# Mutating an antibody Fv against an archaeal AsnC family protein

The surface this antibody covers on its target, an archaeal AsnC family protein, takes in parts of two helices, the loops beside them and a stretch of strand. It mixes charged side chains with aromatic and aliphatic ones. All the structures and binding outcomes here are computed predictions, and none has been measured experimentally.

Target sequence: MVYAYVLITVSIGKIKEVIEAVKKIDGVIEADVITGPYDAIAKIKANDLGELTKTVIQQIHYIEGVIDTTTAIVISV

Starting Fv: VH: QITLKESGPTLVKPTQTLTLTCTVSGFSVADHIVHWIRQPPGKALEWLGVILHRGETDYNAAFMSRLTITKDNSKNQVVLTMNNMDPVDTATYYCARPGVGQIALAYWGQGTLVTVSS VL: DIQMTQSPSSLSASVGDRVTITCKASQDIKKRLAWYQQKPGKAPKLLIYDADSRDTGVPDRFSGSGYGTDFTFTISSLQPEDIATYFCQQYYSPPWTFGQGTKLEIK

This is the structural model for those sequences.
Amino acid sequence: MVYAYVLITVSIGKIKEVIEAVKKIDGVIEADVITGPYDAIAKIKANDLGELTKTVIQQIHYIEGVIDTTTAIVISV
Amino acid sequence: QITLKESGPTLVKPTQTLTLTCTVSGFSVADHIVHWIRQPPGKALEWLGVILHRGETDYNAAFMSRLTITKDNSKNQVVLTMNNMDPVDTATYYCARPGVGQIALAYWGQGTLVTVSS
Amino acid sequence: DIQMTQSPSSLSASVGDRVTITCKASQDIKKRLAWYQQKPGKAPKLLIYDADSRDTGVPDRFSGSGYGTDFTFTISSLQPEDIATYFCQQYYSPPWTFGQGTKLEIK
Repeated sequence: MVYAYVLITVSIGKIKEVIEAVKKIDGVIEADVITGPYDAIAKIKANDLGELTKTVIQQIHYIEGVIDTTTAIVISV
Repeated sequence: QITLKESGPTLVKPTQTLTLTCTVSGFSVADHIVHWIRQPPGKALEWLGVILHRGETDYNAAFMSRLTITKDNSKNQVVLTMNNMDPVDTATYYCARPGVGQIALAYWGQGTLVTVSS
Repeated sequence: DIQMTQSPSSLSASVGDRVTITCKASQDIKKRLAWYQQKPGKAPKLLIYDADSRDTGVPDRFSGSGYGTDFTFTISSLQPEDIATYFCQQYYSPPWTFGQGTKLEIK
């Protein structure tokens, strides 16, 4: 099981539609609208790194209203 | 009113490069995702690729060696370039975009038939 | 690539009939499936997204269901204007892939 946080930049006026769409993606544990340089953050999971990138993260990218994403993969220390 | 319209040549010879333009109205290509899809006569639709808000592209691997998608924000256009055309590339070509907060393609152009033959 | 297989390839039905079309994915796509209507010489029209949600303005007679690999599209009472080819499409993982279509004819 691989976990990551995705920071999301959203087009002006589209945050409500985008956050609702992100919450519906299978593999999204939680998502919140935030302040600062990003408009939203999502905690995501997948069975492996391929599923994380090709299905979960790509689904976020393909939502109309998402400008960009930045992904931080959770590691064990 | 959101519209997309494909334009370009309707007849192309084998080995030539196809250039198609998607001209949009009712939204800005700078702020929206645009896909290209084609439909060979009597066959299933084939996804070619997408250009994202910031101009990043993602292509179907079957076409990526000869496919380029770009956009011109000042003209509100998205451009498809496909090299080394072959008769099997004969199809109706569509540009399309999702609805807000969707991945599914809610808005489609009318399509343009491109015939590849000698 | 995720393959989408539709059944049947064509069907003929009478006005007022209930019509059912199925779509099977080669792997689990959750609910990331759309249904489109395409009339001759026209672009596809989105009817159903996320397996079971009607797009804005789509009549109530159109519905969808399913999860995972097996999906169903239903027209509850067929109308003359419903003559078209119907396609499913997955958007779970790129490349996006479409079913081969079901041609619907009126008797």

Numbering is sequential along each chain and follows no antibody scheme. In the starting model, the heavy-chain loops gather around target Y62, E64, I67 and D68, while the light chain reaches target D26, T55 and Q59. Each trial makes one mutation in the template, meaning the best design so far, and is judged against it.

## Trial 1: Heavy-chain R54L

Carrying heavy-chain R54L, the binder is predicted to attach about as firmly as the template, which stays unchanged. This CDR-H2 arginine lies against target I67 and D68 and forms a salt bridge with the aspartate. Leucine touches both residues but cannot pair with the charge, which suggests that the salt bridge is dispensable.

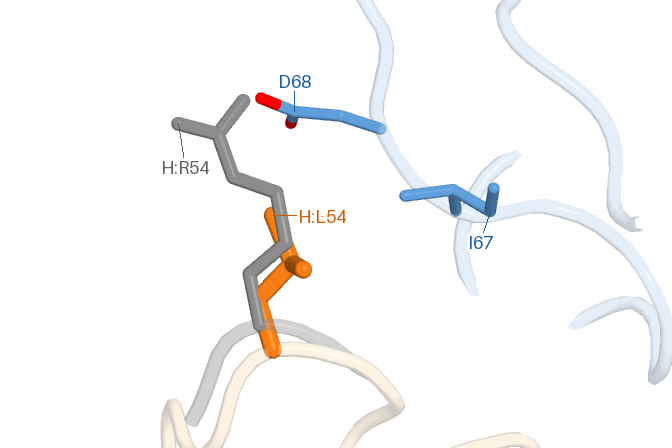
Heavy-chain R54L, with the old side chain in gray, the new one in orange, and target I67 and D68 in blue. Dashes in these pictures mark polar contacts in a single prediction; the text goes by what most predictions agree on, which may be fewer bonds.

## Trial 2: Heavy-chain L52D

The heavy-chain L52D mutation seems to help predicted binding, and this design becomes the template. Leucine, in CDR-H2, only grazes target H61, whereas aspartate hydrogen-bonds to it. Light-chain R32 also settles against target Q59, while heavy-chain H35, D58 and I103 lose contacts with target Y62. Engaging the target histidine plausibly outweighs those losses.

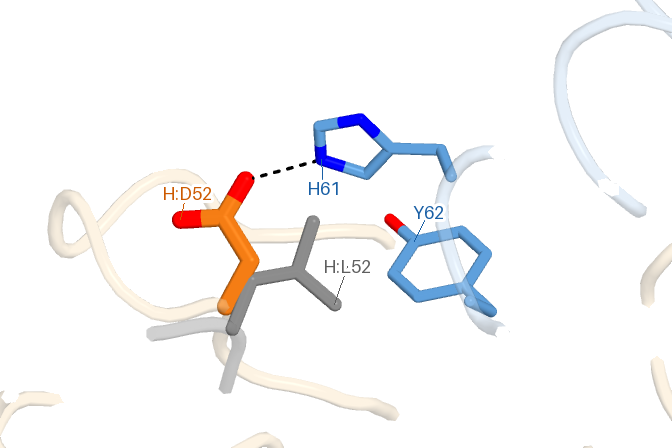
Heavy-chain L52D beside target H61 and Y62.

## Trial 3: Light-chain Y92A

With light-chain Y92A, the Fv is a far weaker predicted binder than the template. The CDR-L3 tyrosine rests on target T55, and its backbone hydrogen-bonds to target Q59. Alanine loses that bond and only brushes target K54, T55 and Q59. Heavy-chain D58 and I103 regain contact with target Y62 without making up the difference. The ring probably both covers the helix and positions its own backbone.

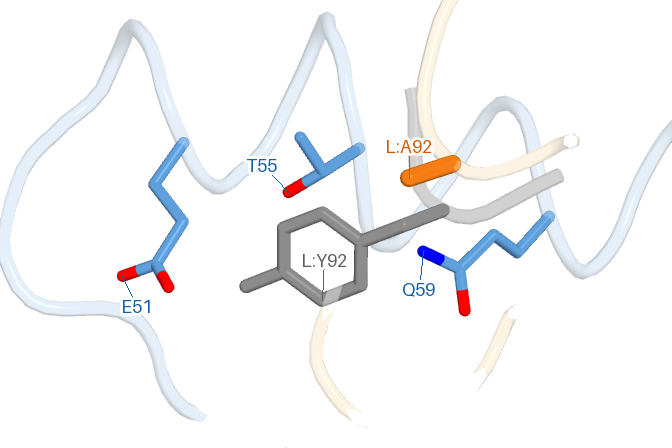
Light-chain Y92A with target E51, T55 and Q59.

## Trial 4: Heavy-chain V50L

The effect of heavy-chain V50L on computed binding is strongly negative, so valine stays. Both side chains sit against target Y62 from CDR-H2. The mutant even adds hydrogen bonds, from heavy-chain H53 to the target I67 backbone and from heavy-chain D58 to target Y62. The contacts do not explain the loss, though leucine may fit poorly beside the ring.

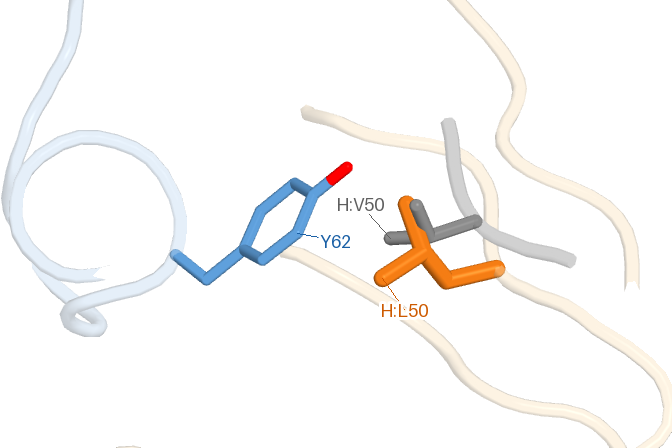
Heavy-chain V50L next to target Y62.

## Trial 5: Heavy-chain R54Y

Carrying heavy-chain R54Y, the binder is expected to attach far less firmly, and arginine is kept. Tyrosine lies against target I67 and D68 but gives up the salt bridge to the latter, and light-chain R32 eases away from target Q59. Leucine lost the same bridge harmlessly, albeit in the earlier template, so I suspect the bulky, rigid ring more than the missing charge.

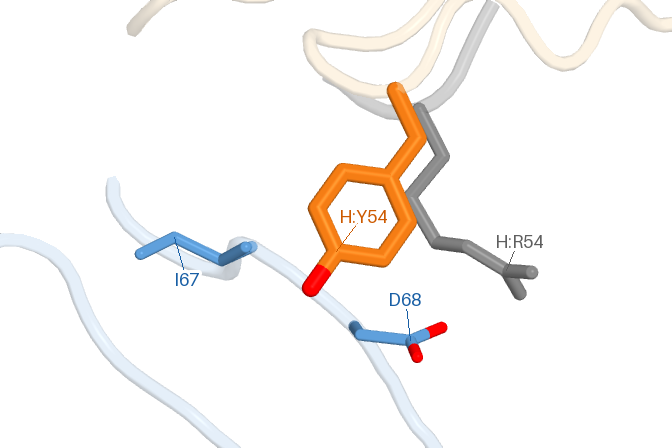
Heavy-chain R54Y alongside target I67 and D68.

## Trial 6: Heavy-chain G99A

Heavy-chain G99A appears to help in the model and joins D52 in the template. Glycine and alanine alike make only glancing contact with target E64, so the interface offers no direct explanation. Alanine restricts backbone freedom and may steady CDR-H3 in its bound shape.

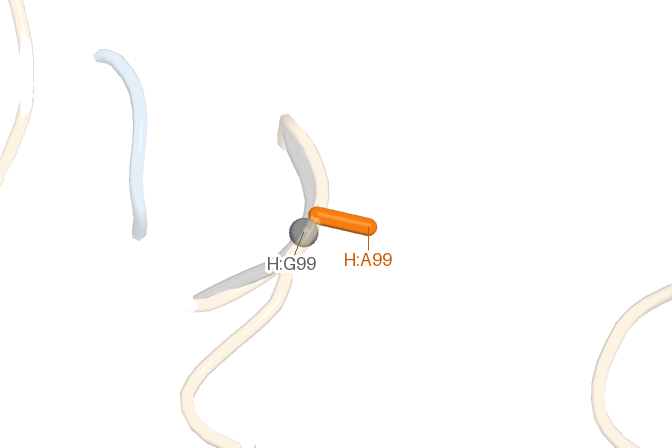
Close-up of heavy-chain G99A.

## Trial 7: Heavy-chain V50W

Heavy-chain V50W gives a much weaker predicted binder than the template. Where valine touches only target Y62, tryptophan also reaches target H61 and hydrogen-bonds to the tyrosine. Other contacts shift both ways: heavy-chain H53 gains a bond to the target I67 backbone but leaves target G65, and light-chain S93 loses its bond to the target K54 backbone. The indole may be forcing its neighbours to rearrange.

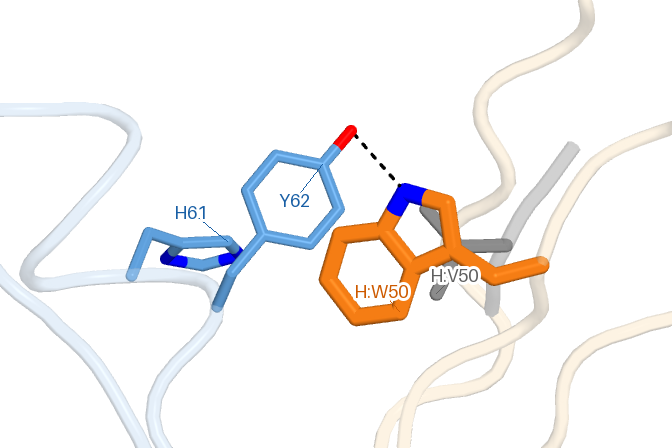
Heavy-chain V50W with target H61 and Y62.

## Trial 8: Heavy-chain G101D

The predicted effect of heavy-chain G101D is strongly negative, and glycine remains. In the template, this CDR-H3 residue makes a main-chain hydrogen bond with the backbone of target E64. The mutant cannot be placed reliably, so its contacts are unknown. Such a close approach may leave no room for a side chain, especially an acid near a glutamate.

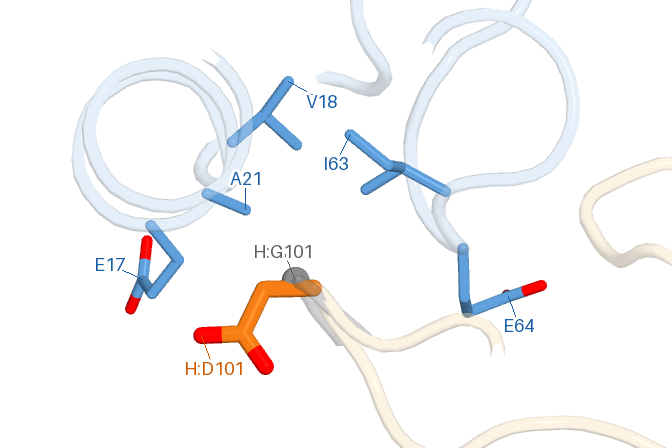
Heavy-chain G101D with target E17, V18, A21, I63 and E64.

## Trial 9: Light-chain Y91F

Carrying light-chain Y91F, the modelled binder holds on with about equal firmness, and the template keeps its tyrosine. Either ring at this CDR-L3 position merely skims target Q59, so the hydroxyl seems to contribute little.

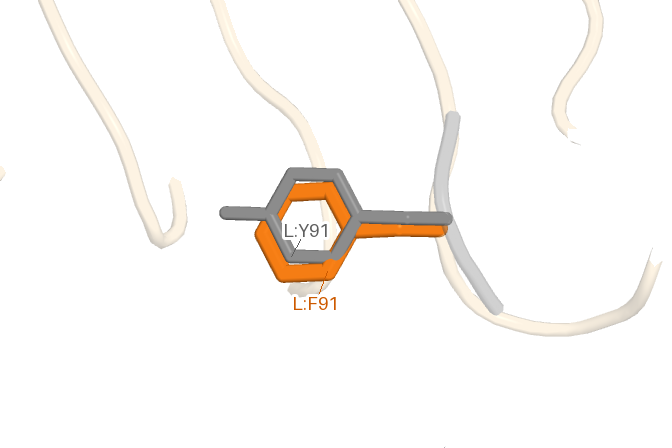
Close-up of light-chain Y91F.

## Trial 10: Heavy-chain H32R

The heavy-chain H32R mutation seems to hurt predicted binding and is dropped. The CDR-H1 histidine hydrogen-bonds to target K14 and leans on target E64. Arginine adds a salt bridge to that glutamate, but loses the bond to the lysine and puts a positive charge beside it. The cost at the lysine probably exceeds the gain.

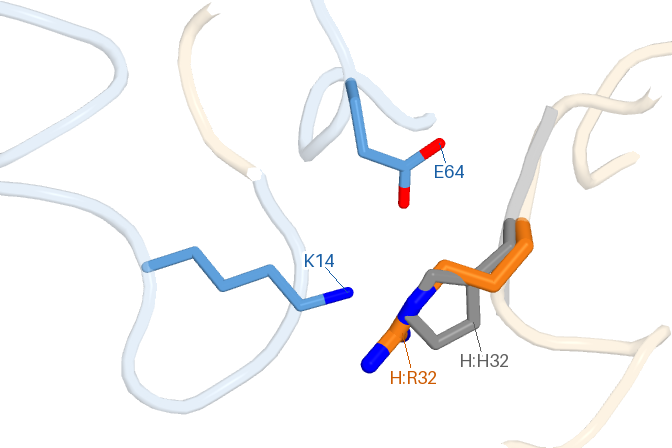
Heavy-chain H32R near target K14 and E64.

## Trial 11: Light-chain R32V

With light-chain R32V, the Fv is computed to be a far weaker binder than the template. The CDR-L1 arginine both lies along target Q59 and hydrogen-bonds to it, while valine keeps only the touch. Heavy-chain H53 also leaves target G65, and new contacts from heavy-chain H32 and I103 do not compensate. The target glutamine appears to favor a long, polar partner.

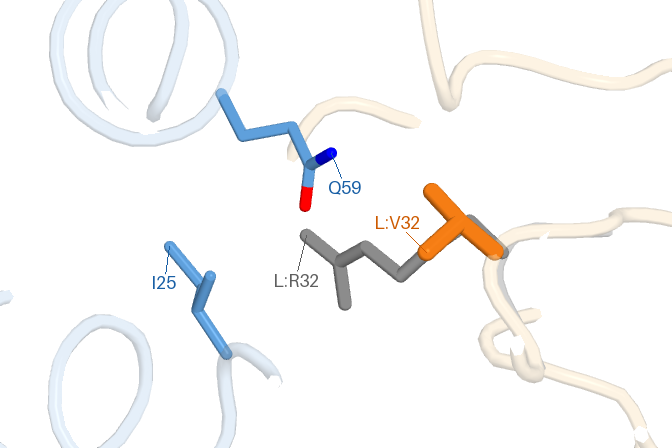
Light-chain R32V with target I25 and Q59.

## Trial 12: Heavy-chain V50I

Heavy-chain V50I has a large negative effect on predicted binding and is not kept. Isoleucine meets target Y62 as valine does. Heavy-chain H32 and R97 gain polar contacts with target E64, and heavy-chain H53 trades target G65 for the I67 backbone. None of this clearly explains the drop, but leucine, tryptophan and isoleucine are all larger than valine, which points to a tight size limit.

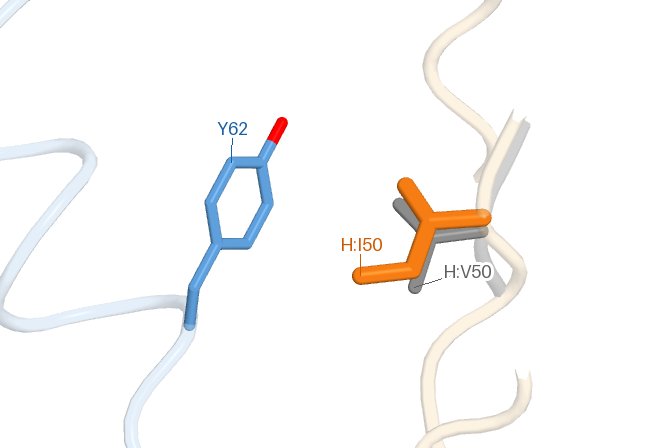
Heavy-chain V50I beside target Y62.

## Trial 13: Heavy-chain V100Q

Carrying heavy-chain V100Q, the binder is predicted to attach much less firmly, so the template stands. This CDR-H3 valine nestles against target K14 and E17. Glutamine keeps both contacts and adds hydrogen bonds to target K14 and the E64 backbone, with more polar contacts appearing elsewhere. These gains leave the result unexplained, though ordering a flexible amide and stripping away its water may cost more than the bonds return.

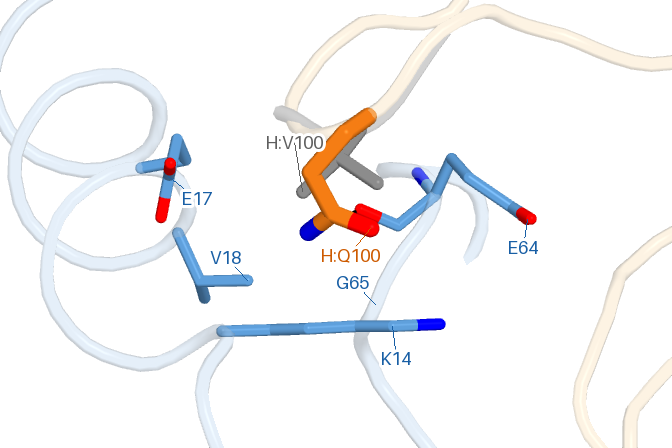
Heavy-chain V100Q among target K14, E17, V18, E64 and G65.

## Trial 14: Heavy-chain D52F

Heavy-chain D52F seems to help computed binding and enters the template. Aspartate's hydrogen bond to target H61 gives way to a ring lying against both target H61 and Y62. Heavy-chain H35 and framework W47 also close in on that tyrosine. Around target D68, heavy-chain R54 loosens and the like-charged heavy-chain E56 draws near. Both replacements at position 52 engage the histidine more than leucine does, and phenylalanine probably gains further by helping to enclose the tyrosine.

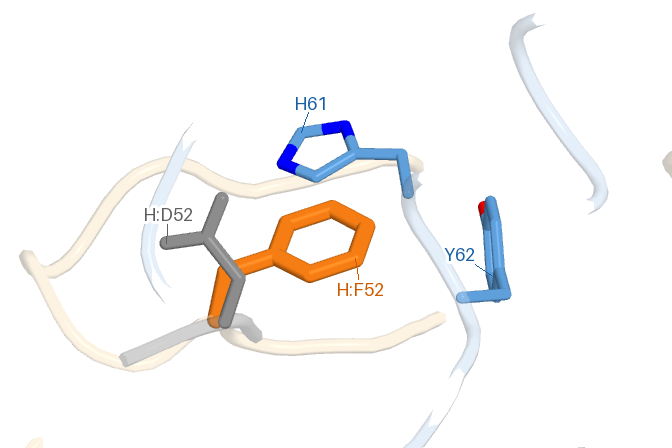
Heavy-chain D52F with target H61 and Y62.

## Trial 15: Light-chain P94V

Light-chain P94V yields a weaker predicted binder than the template. Valine preserves the CDR-L3 proline's contacts with target Q58 and Y62 and adds a backbone hydrogen bond to the glutamine. However, light-chain S93 loses its bond to the target K54 backbone, and heavy-chain W47 leaves target Y62. Proline's rigidity may be what organizes this corner.

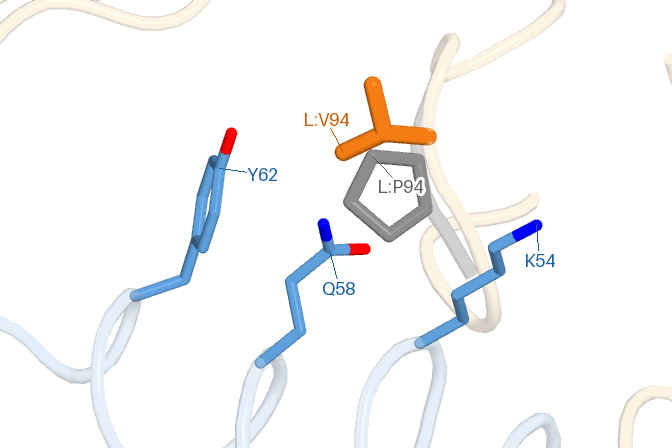
Light-chain P94V near target K54, Q58 and Y62.

## Trial 16: Heavy-chain I33N

The effect of heavy-chain I33N on modelled binding is negative, and isoleucine stays. From CDR-H1, it presses against target Y62 while its backbone hydrogen-bonds to target E64. Asparagine hardly reaches either, although heavy-chain H32 picks up a bond to the glutamate. A hydrophobic side chain seems the better neighbour for the target ring.

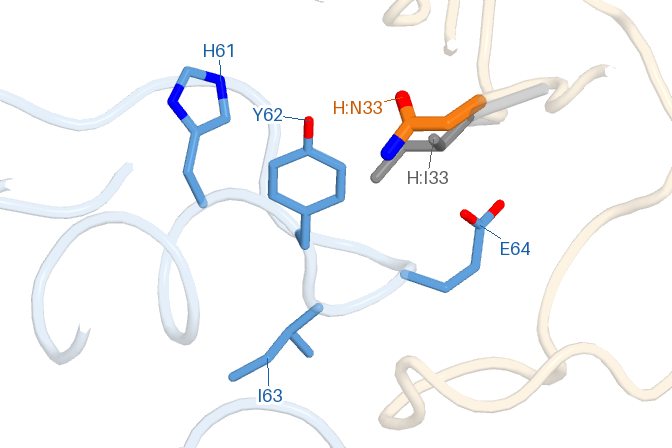
Heavy-chain I33N with target H61, Y62, I63 and E64.

## The best design and what the target wants

The best design comes from trial 14 and is predicted to bind far better than the starting Fv, with a confidently modelled interface. It carries heavy-chain G99A and L52F, the latter reached by way of aspartate.

Final Fv: VH: QITLKESGPTLVKPTQTLTLTCTVSGFSVADHIVHWIRQPPGKALEWLGVIFHRGETDYNAAFMSRLTITKDNSKNQVVLTMNNMDPVDTATYYCARPAVGQIALAYWGQGTLVTVSS VL: DIQMTQSPSSLSASVGDRVTITCKASQDIKKRLAWYQQKPGKAPKLLIYDADSRDTGVPDRFSGSGYGTDFTFTISSLQPEDIATYFCQQYYSPPWTFGQGTKLEIK

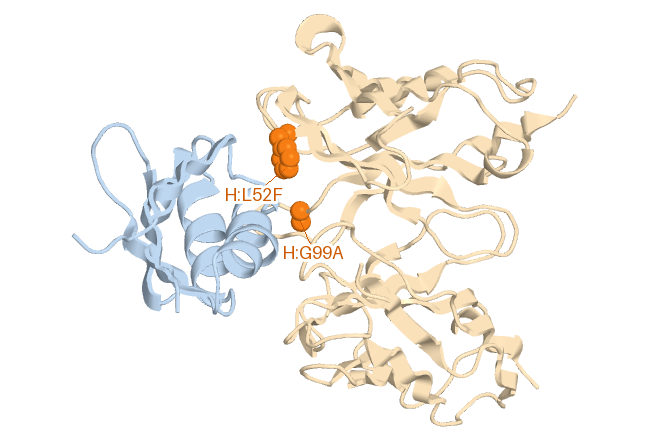
The whole final complex, with the target in pale blue, the binder in pale orange and the side chains that differ from the start as orange spheres.

The predictions favor a snug, largely hydrophobic enclosure for target Y62. That means isoleucine at heavy-chain 33, valine at heavy-chain 50, proline at light-chain 94 and a phenylalanine at heavy-chain 52 that also covers target H61. Heavy-chain H35, W47 and I103 and light-chain W96 complete the enclosure but are untested.

Near target K14, E17 and E64, the models favor heavy-chain H32 and a compact CDR-H3 run of A99, V100 and G101 that lets backbone meet backbone. Along target T55 and Q59, they prefer the ring of light-chain Y92 and the long hydrogen-bond donor of light-chain R32. There is some latitude at heavy-chain 54, which accepts leucine, and light-chain 91, which accepts phenylalanine.

In the heavy chain, the predictions argue against extra bulk at 50, tyrosine at 54, arginine at 32, aspartate at 101 and polar amides at 33 or 100. In the light chain, they argue against small nonpolar replacements at 32 or 92. Overall they appear to favor close fit over added hydrogen bonds and salt bridges, which often turn up in designs predicted to bind less well.